# Side-chain changes in a nanobody against a Chlorobiaceae protein

The target is a dinitrogenase iron-molybdenum cofactor biosynthesis domain-containing protein from Chlorobiaceae.

Target sequence: MKIIIPLDEYSGPGSQVCDHFGSAPFFATVDMVSGEVSIIDNQNAHHDHGQCTPADSLADMGASAIVVKGIGPRAAAKMQSLGMDAYMAGSARTLADVIEQFGSGILNKLDVQQTCQGHGCG

Starting nanobody, numbered sequentially along the chain: EVQLVESGGGLVQPGRSLTLSCAASGFAVSTLAMGWYRQAPGKQRELVAAIVREYINIADSVKGRFTISRDNAKNSIYLQMNSLRPEDTALYYCARLDLRGTRLEYVWGQGTQVTVSS

Computed backbone of the complex, before any changes:
Amino acid sequence: MKIIIPLDEYSGPGSQVCDHFGSAPFFATVDMVSGEVSIIDNQNAHHDHGQCTPADSLADMGASAIVVKGIGPRAAAKMQSLGMDAYMAGSARTLADVIEQFGSGILNKLDVQQTCQGHGCG
Amino acid sequence: EVQLVESGGGLVQPGRSLTLSCAASGFAVSTLAMGWYRQAPGKQRELVAAIVREYINIADSVKGRFTISRDNAKNSIYLQMNSLRPEDTALYYCARLDLRGTRLEYVWGQGTQVTVSS
């Protein structure tokens, strides 16, 4: 299982989780089985965009979950449609906190509302 | 040297209670994520209970029957198992989870067998 964590910077296990997942300057990918941690530098990706990192790019890395301080319902539904569940960081502030709490089953999975999908929203 | 040593397993009748202990050395149990896992024959290892600072997680399958605790003075964690059932039969492991540099590290104990049978 791979998880993705948006970071304000990368300075090791104490790196702070970014408040805004889509505009995060860095991402950590953590393989919870192998223990491998990889860092993605997002500071200048898509120079013409003021937008969030595309969900498709994150899904292509083989991640099955993302851990965030906040995410909108539509963005969370998009992630789920690509095979990624969103988890709330809660009280976890650092990369190490997130990894420990996710691995211990403490973080809550965001429950995605599907009102539009079930009712033919108009 | 980091070590985890489980004890307290055994054969018990259904409905009885058992306490597992995990003594840690080489680190303080208060500083890292600690947990109990179990693996029944032919099944994948699963989380049973975890403690991280003041946060506790108990797996749904054992909620209301099992509790986890930590004793910092004895550098140990415990699993209290009440109302035991045959499906609780498994090898129970203590584990520590830590991030080291660019690698996540689990440390596992040797495991202690719990068998619930009449």
């Amino acid at each position: 299982m791979k998880i993705i964590i948006p970071l304000d910077e990368y300075s090791g296990p104490g790196s702070q989780v970014c408040d805004h997942f889509g505009s995060a300057p860095f991402f950590a990918t953590v393989d919870m089985v192998s223990g491998e941690v990889s860092i993605i530098d997002n500071q200048n990706a898509h120079h013409d965009h003021g937008q969030c990192t595309p969900a498709d790019s994150l899904a292509d890395m083989g991640a099955s979950a993302i851990v965030v301080k906040g995410i909108g319902p539509r963005a969370a539904a998009k992630m789920q449609s690509l095979g990624m569940d969103a988890y709330m960081a809660g009280s976890a502030r650092t990369l190490a906190d997130v990894i420990e709490q996710f691995g211990s089953g403490i973080l809550n999975k965001l429950d995605v509302q599907q009102t539009c999908q079930g009712h033919g929203c108009g | 040297e980091v070590q985890l040593v489980e004890s307290g397993g055994g054969l018990v009748q259904p409905g009885r209670s058992l306490t597992l202990s995990c003594a840690a050395s080489g680190f303080a149990v208060s500083t890292l994520a600690m947990g109990w896992y179990r693996q029944a024959p032919g099944k994948q290892r699963e989380l049973v209970a975890a403690i991280v600072r003041e946060y506790i997680n108990i797996a749904d399958s054992v909620k209301g029957r099992f509790t986890i605790s930590r004793d910092n003075a004895k550098n140990s964690i415990y699993l209290q198992m009440n109302s035991l059932r045959p499906e609780d039969t498994a090898l129970y492991y203590c584990a520590r989870l830590d991030l080291r540099g660019t690698r996540l590290e689990y440390v596992w104990g040797q495991g202690t067998q719990v068998t619930v049978s009449s």

All structures and binding effects described here are computed, and none has been measured.

Variant 1. Changing binder Leu97 to Lys and Arg103 to Tyr, both in CDR3, makes the modelled interaction far weaker. In the starting design, which remains the incumbent, Leu97 rests against target Glu100 and Gly103, while Arg103 hydrogen-bonds to the backbone of target Ser34. The variant has no reliable pose, and the two effects cannot be separated.

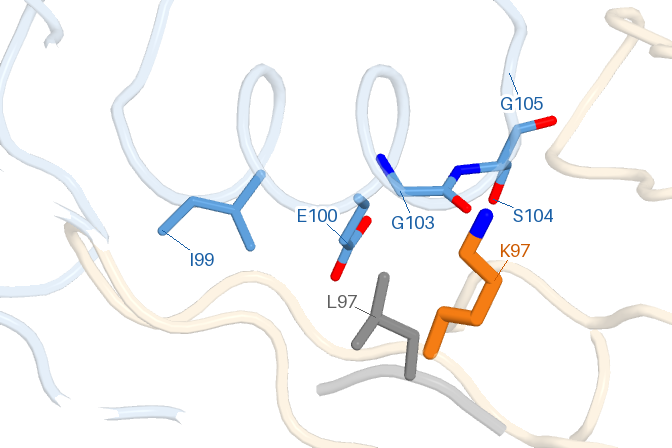
Leu97 to Lys overlaid on the earlier pose, with the old side chain gray, the new one orange, and target residues including Glu100 and Gly103 blue. The close-ups each come from a single predicted structure, whose polar contacts are dashed; a bond that most other predictions lack is treated as absent in the text.

Variant 2. Gly101 to Pro in CDR3 scores far below the incumbent. Glycine only grazes target Tyr10 and Pro13, yet with proline the binder cannot be placed confidently. The rigid ring may forbid a backbone shape that the loop needs.

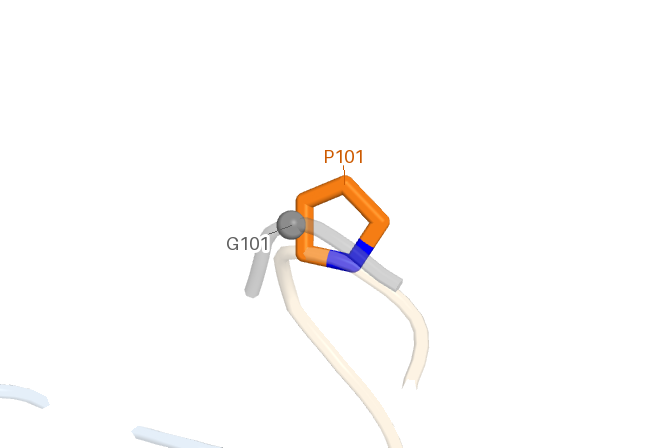
Gly101 to Pro, with no target residue near enough to draw.

Variant 3. Gly101 to Met strengthens the modelled interaction and is carried forward. Methionine lies against target Gly12 and Pro13, and its backbone hydrogen-bonds to target Tyr10. Covering a loop that glycine scarcely reaches probably helps. Elsewhere, binder Leu104 gains contact with target Val30, while binder Thr102 loses a backbone hydrogen bond to target Val37.

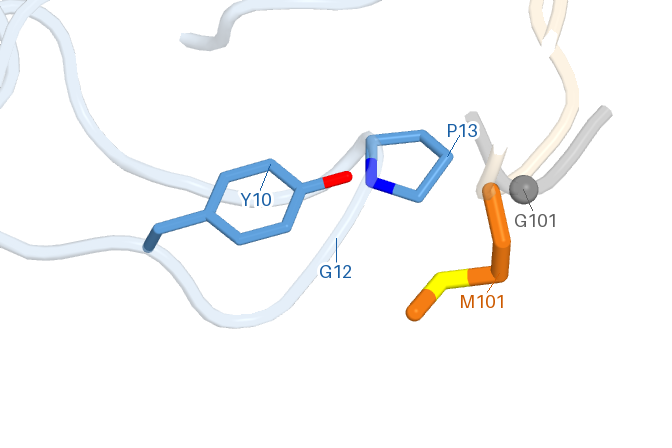
Gly101 to Met beside target Tyr10, Gly12 and Pro13.

Variant 4. With Ala50 to Leu in CDR2, the design scores far below the incumbent. Alanine fits against Ser104 of a target helix, and leucine yields no dependable pose, suggesting too little room for a larger side chain.

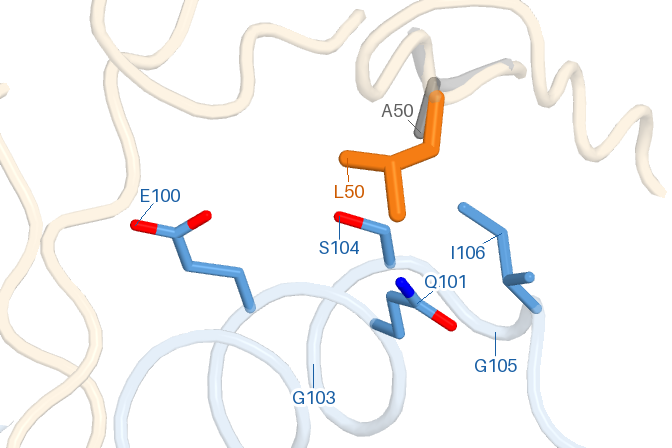
Ala50 to Leu overlaid on the earlier pose, near target Ser104, Gly105 and Ile106.

Variant 5. Tyr55 to Leu in CDR2 scores above the incumbent and replaces it. Tyrosine hydrogen-bonds to target Ser91 and touches target Ile106. Leucine gives up the bond, keeps Ile106 and adds target Gln101, so compact nonpolar packing appears to be worth more here than the hydroxyl group.

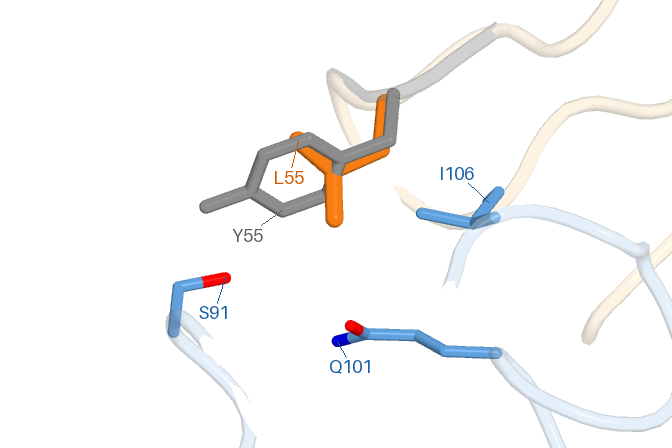
Tyr55 to Leu among target Ser91, Gln101 and Ile106.

Variant 6. Arg103 to Asn in the binder weakens the modelled interaction and is dropped. Arginine hydrogen-bonds to the backbone of target Ser34 and lies along Gly35, whereas asparagine merely brushes target Gly35 and Val37. It is probably too short to make the same bond.

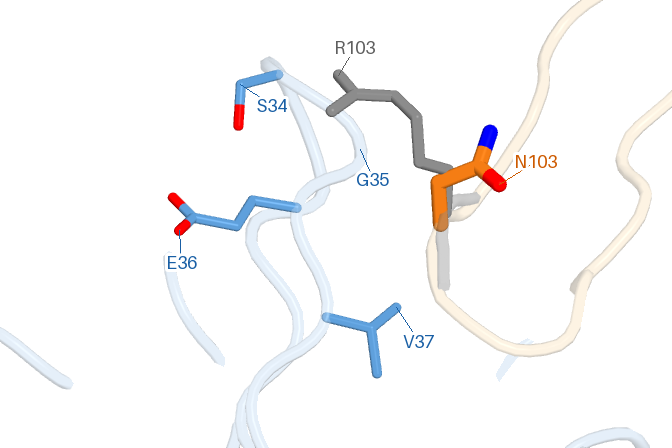
Arg103 to Asn near target Ser34, Gly35, Glu36 and Val37.

Variant 7. Thr102 to Lys in CDR3 scores about level with the incumbent, which stays. In this comparison threonine does show the backbone hydrogen bond to target Val37, while lysine only skims target Gly35 and Val37. The contacts do not explain why the loss costs so little.

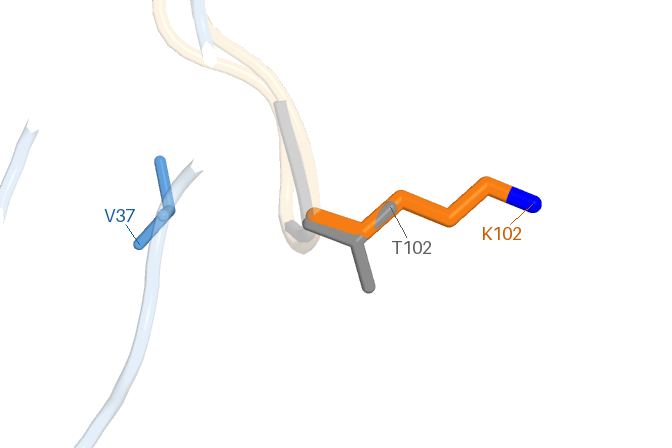
Thr102 to Lys beside target Val37.

Variant 8. After Leu104 to Gln in CDR3, the modelled interaction gets much weaker, and leucine is retained. Leucine sits among target Val30, Met32, Gly35 and Ile99 and shares a backbone hydrogen bond with Gly35. Glutamine gives no trustworthy pose, plausibly because this largely nonpolar patch cannot satisfy a buried amide.

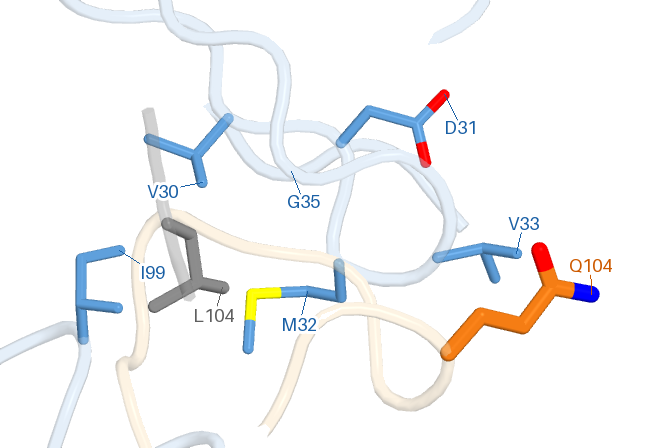
Leu104 to Gln overlaid on the earlier pose, near target Val30, Met32, Gly35 and Ile99.

Variant 9. Leu99 to Tyr in CDR3 leaves the modelled interaction essentially unchanged and is not kept. Both side chains contact target Pro13, Leu95, Ala96 and Ile99. Tyrosine also reaches target Val37, but binder Leu104 loses target Val30, and these effects may cancel.

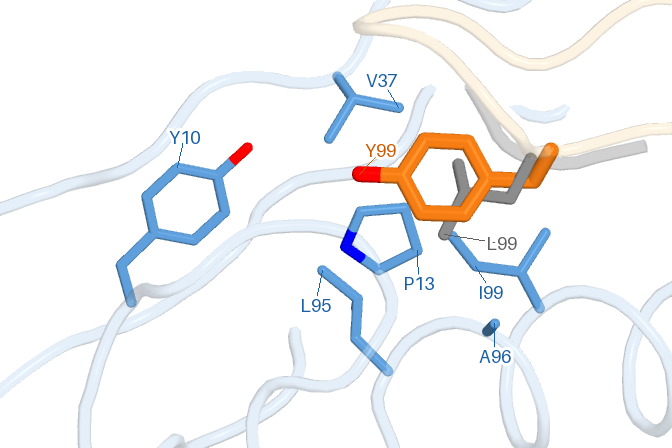
Leu99 to Tyr among target Pro13, Val37, Leu95, Ala96 and Ile99.

Variant 10. Tyr106 to Phe in CDR3 scores on a par with the incumbent, so tyrosine remains. Tyrosine lightly touches target Met32 and Gly103, and phenylalanine only Met32. The hydroxyl seems to matter little at this edge of the interface.

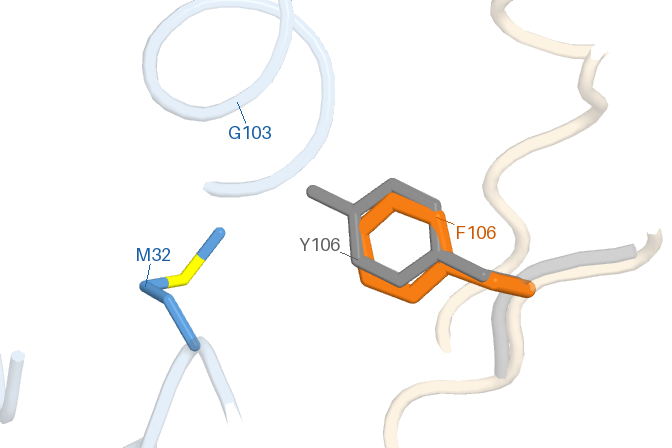
Tyr106 to Phe near target Met32 and Gly103.

Variant 11. Leu97 to Glu scores far below the incumbent. Leucine rests on target Gly103, whereas glutamate leaves the binder's placement uncertain. A carboxylate here would probably have to shed water and face repulsion from target Glu100.

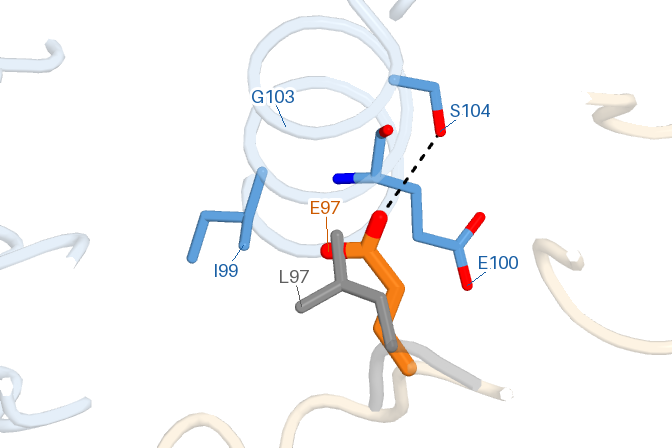
Leu97 to Glu near target Ile99, Glu100, Gly103 and Ser104.

Variant 12. Together, Leu55 to Gly and Met101 to Gly greatly weaken the modelled interaction and are discarded. They remove the side chains that meet target Gln101 and Ile106 on one side and target Gly12 and Pro13 on the other, and no convincing pose emerges. Either loss could contribute.

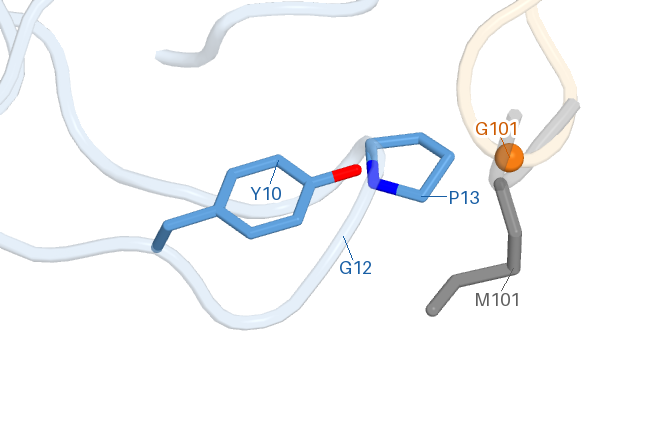
Met101 to Gly overlaid on the earlier pose, beside target Tyr10, Gly12 and Pro13.

Variant 13. Met101 to Gly with Leu104 to Val scores above the incumbent, and both changes are carried forward. Glycine again scarcely reaches target Tyr10 and Pro13. Valine keeps the backbone bond to target Gly35 and the packing against Gly35 and Ile99, but loses Val30 and Met32. Binder Asp98 also comes close to the like-charged target Glu100. These contacts do not explain the gain, and neither change can be credited alone.

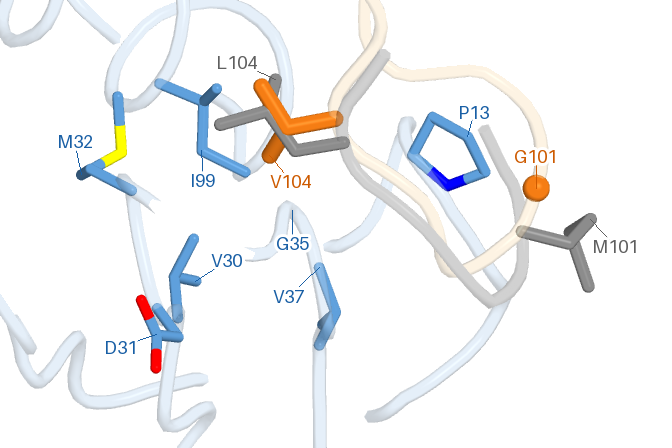
Leu104 to Val and Met101 to Gly near target Pro13, Val30, Met32, Gly35 and Ile99.

Variant 14. With Asp98 to Tyr and Val104 to Trp in CDR3, the modelled interaction gets far weaker, and neither is kept. Tyrosine removes the like-charge pairing but finds no steady partner. Tryptophan retains the bond to target Gly35 and leans on target Ala96, Ile99 and Glu100. Binder Leu97 trades target Glu100 and Gly103 for Ile99, binder Leu99 loses target Leu95, and binder Arg103 gains target Glu36. The added bulk may displace the loop, though either change could be responsible.

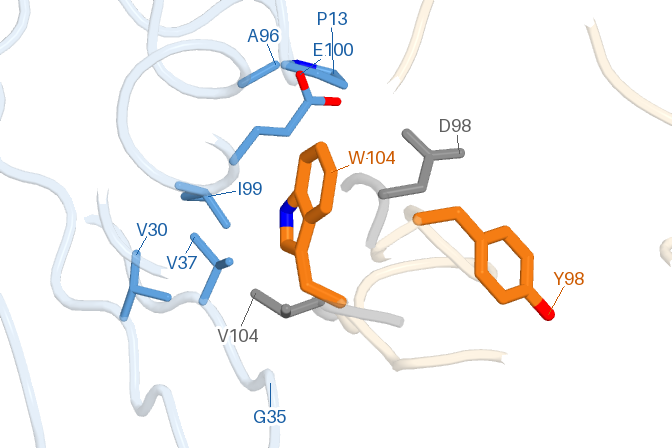
Val104 to Trp and Asp98 to Tyr near target Gly35, Ala96, Ile99 and Glu100.

Variant 15. The pair Leu97 to Trp and Arg103 to Glu scores far below the incumbent. Leucine's packing against target Glu100 and Gly103 and arginine's bond to target Ser34 give way to an uncertain pose. Crowding at the helix and repulsion near target Glu36 are both possible causes.

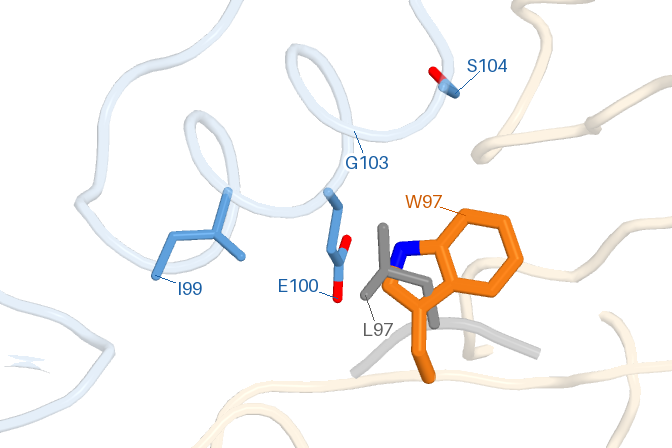
Leu97 to Trp near target Ile99, Glu100, Gly103 and Ser104.

Variant 16. Thr102 to Lys, now alongside binder Gly101 and Val104, strengthens the modelled interaction and is adopted. Lysine preserves the backbone bond to target Val37 and adds packing against target Tyr10, whose ring may suit its long, positively charged side chain. The same change is neutral in variant 7, so its benefit appears to depend on the surrounding loop.

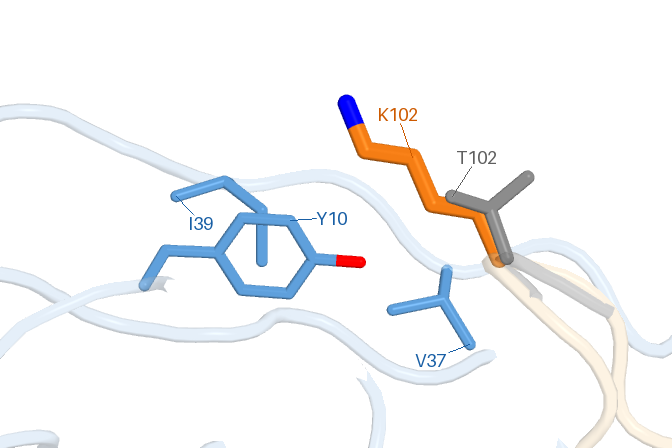
Thr102 to Lys near target Tyr10, Val37 and Ile39.

Variant 17. Ala33 to Asn in CDR1 makes the modelled interaction much weaker, and alanine stays. Both residues touch target Glu100, and asparagine adds a hydrogen bond to it, so the contacts alone do not account for the drop. Fitting a larger polar group here may cost more than the bond returns.

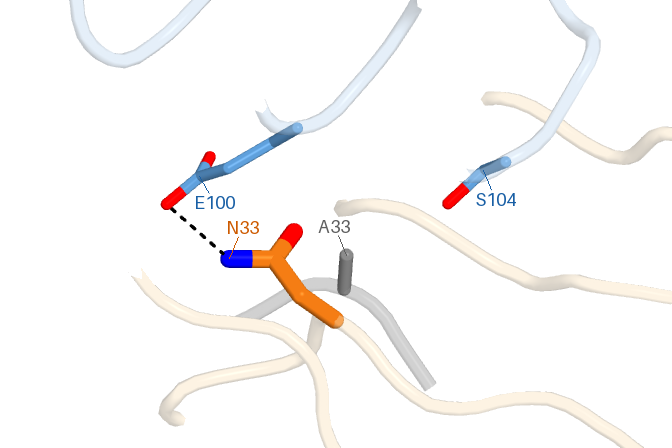
Ala33 to Asn beside target Glu100 and Ser104.

Variant 18. Leu97 to Tyr scores far below the incumbent. Tyrosine keeps the packing against target Glu100 and Gly103 and adds hydrogen bonds to both their backbones and to the backbone and side chain of target Ser104. Binder Asp98 also no longer sits close to Glu100. These apparently favorable contacts leave the result unexplained, although the ring may strain the fit.

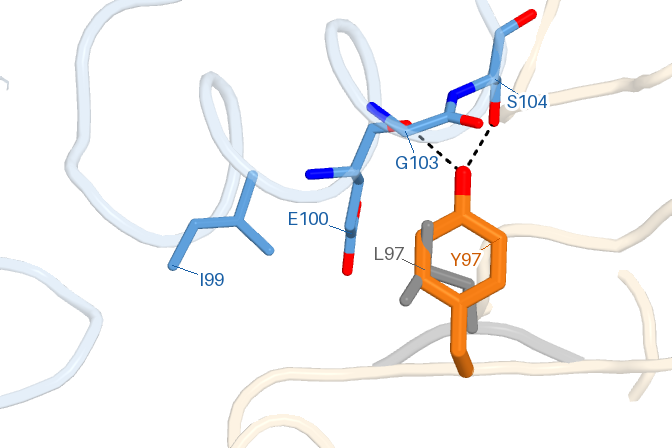
Leu97 to Tyr near target Ile99, Glu100, Gly103 and Ser104.

The best design overall is variant 16, whose net changes are Tyr55 to Leu, Thr102 to Lys and Leu104 to Val. It scores far above the starting design, and its interface is predicted with confidence.

Final sequence: EVQLVESGGGLVQPGRSLTLSCAASGFAVSTLAMGWYRQAPGKQRELVAAIVRELINIADSVKGRFTISRDNAKNSIYLQMNSLRPEDTALYYCARLDLRGKRVEYVWGQGTQVTVSS

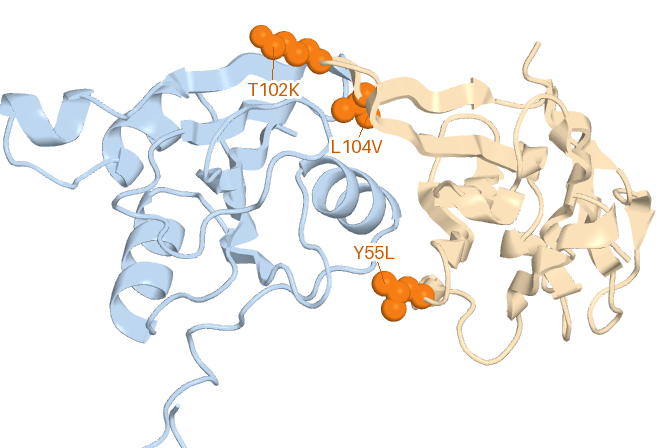
The final complex, with the target pale blue, the binder pale orange and the side chains that differ from the start as orange spheres.

The predictions favor a binder that meets the target helix around Glu100 and Ser104 with small or medium nonpolar side chains: alanine at binder positions 33 and 50, and leucine at 55 and 97. Binder Leu47, Val52 and Asn57 also contact this region but are untested. Binder position 99 covers the nonpolar patch around target Pro13 and Leu95 about equally well with leucine or tyrosine.

Further along CDR3, the models favor backbone hydrogen bonds to target Gly35 and Val37, a long arginine at binder position 103 and an aliphatic residue at 104. The best combination has binder Gly101 and Val104, with Lys102 against target Tyr10. The predictions disfavor larger residues at binder positions 33 and 50, charged or aromatic residues at 97, proline at 101 and glutamine at 104. Along the helix, extra hydrogen bonds appear to be a poor substitute for a close nonpolar fit.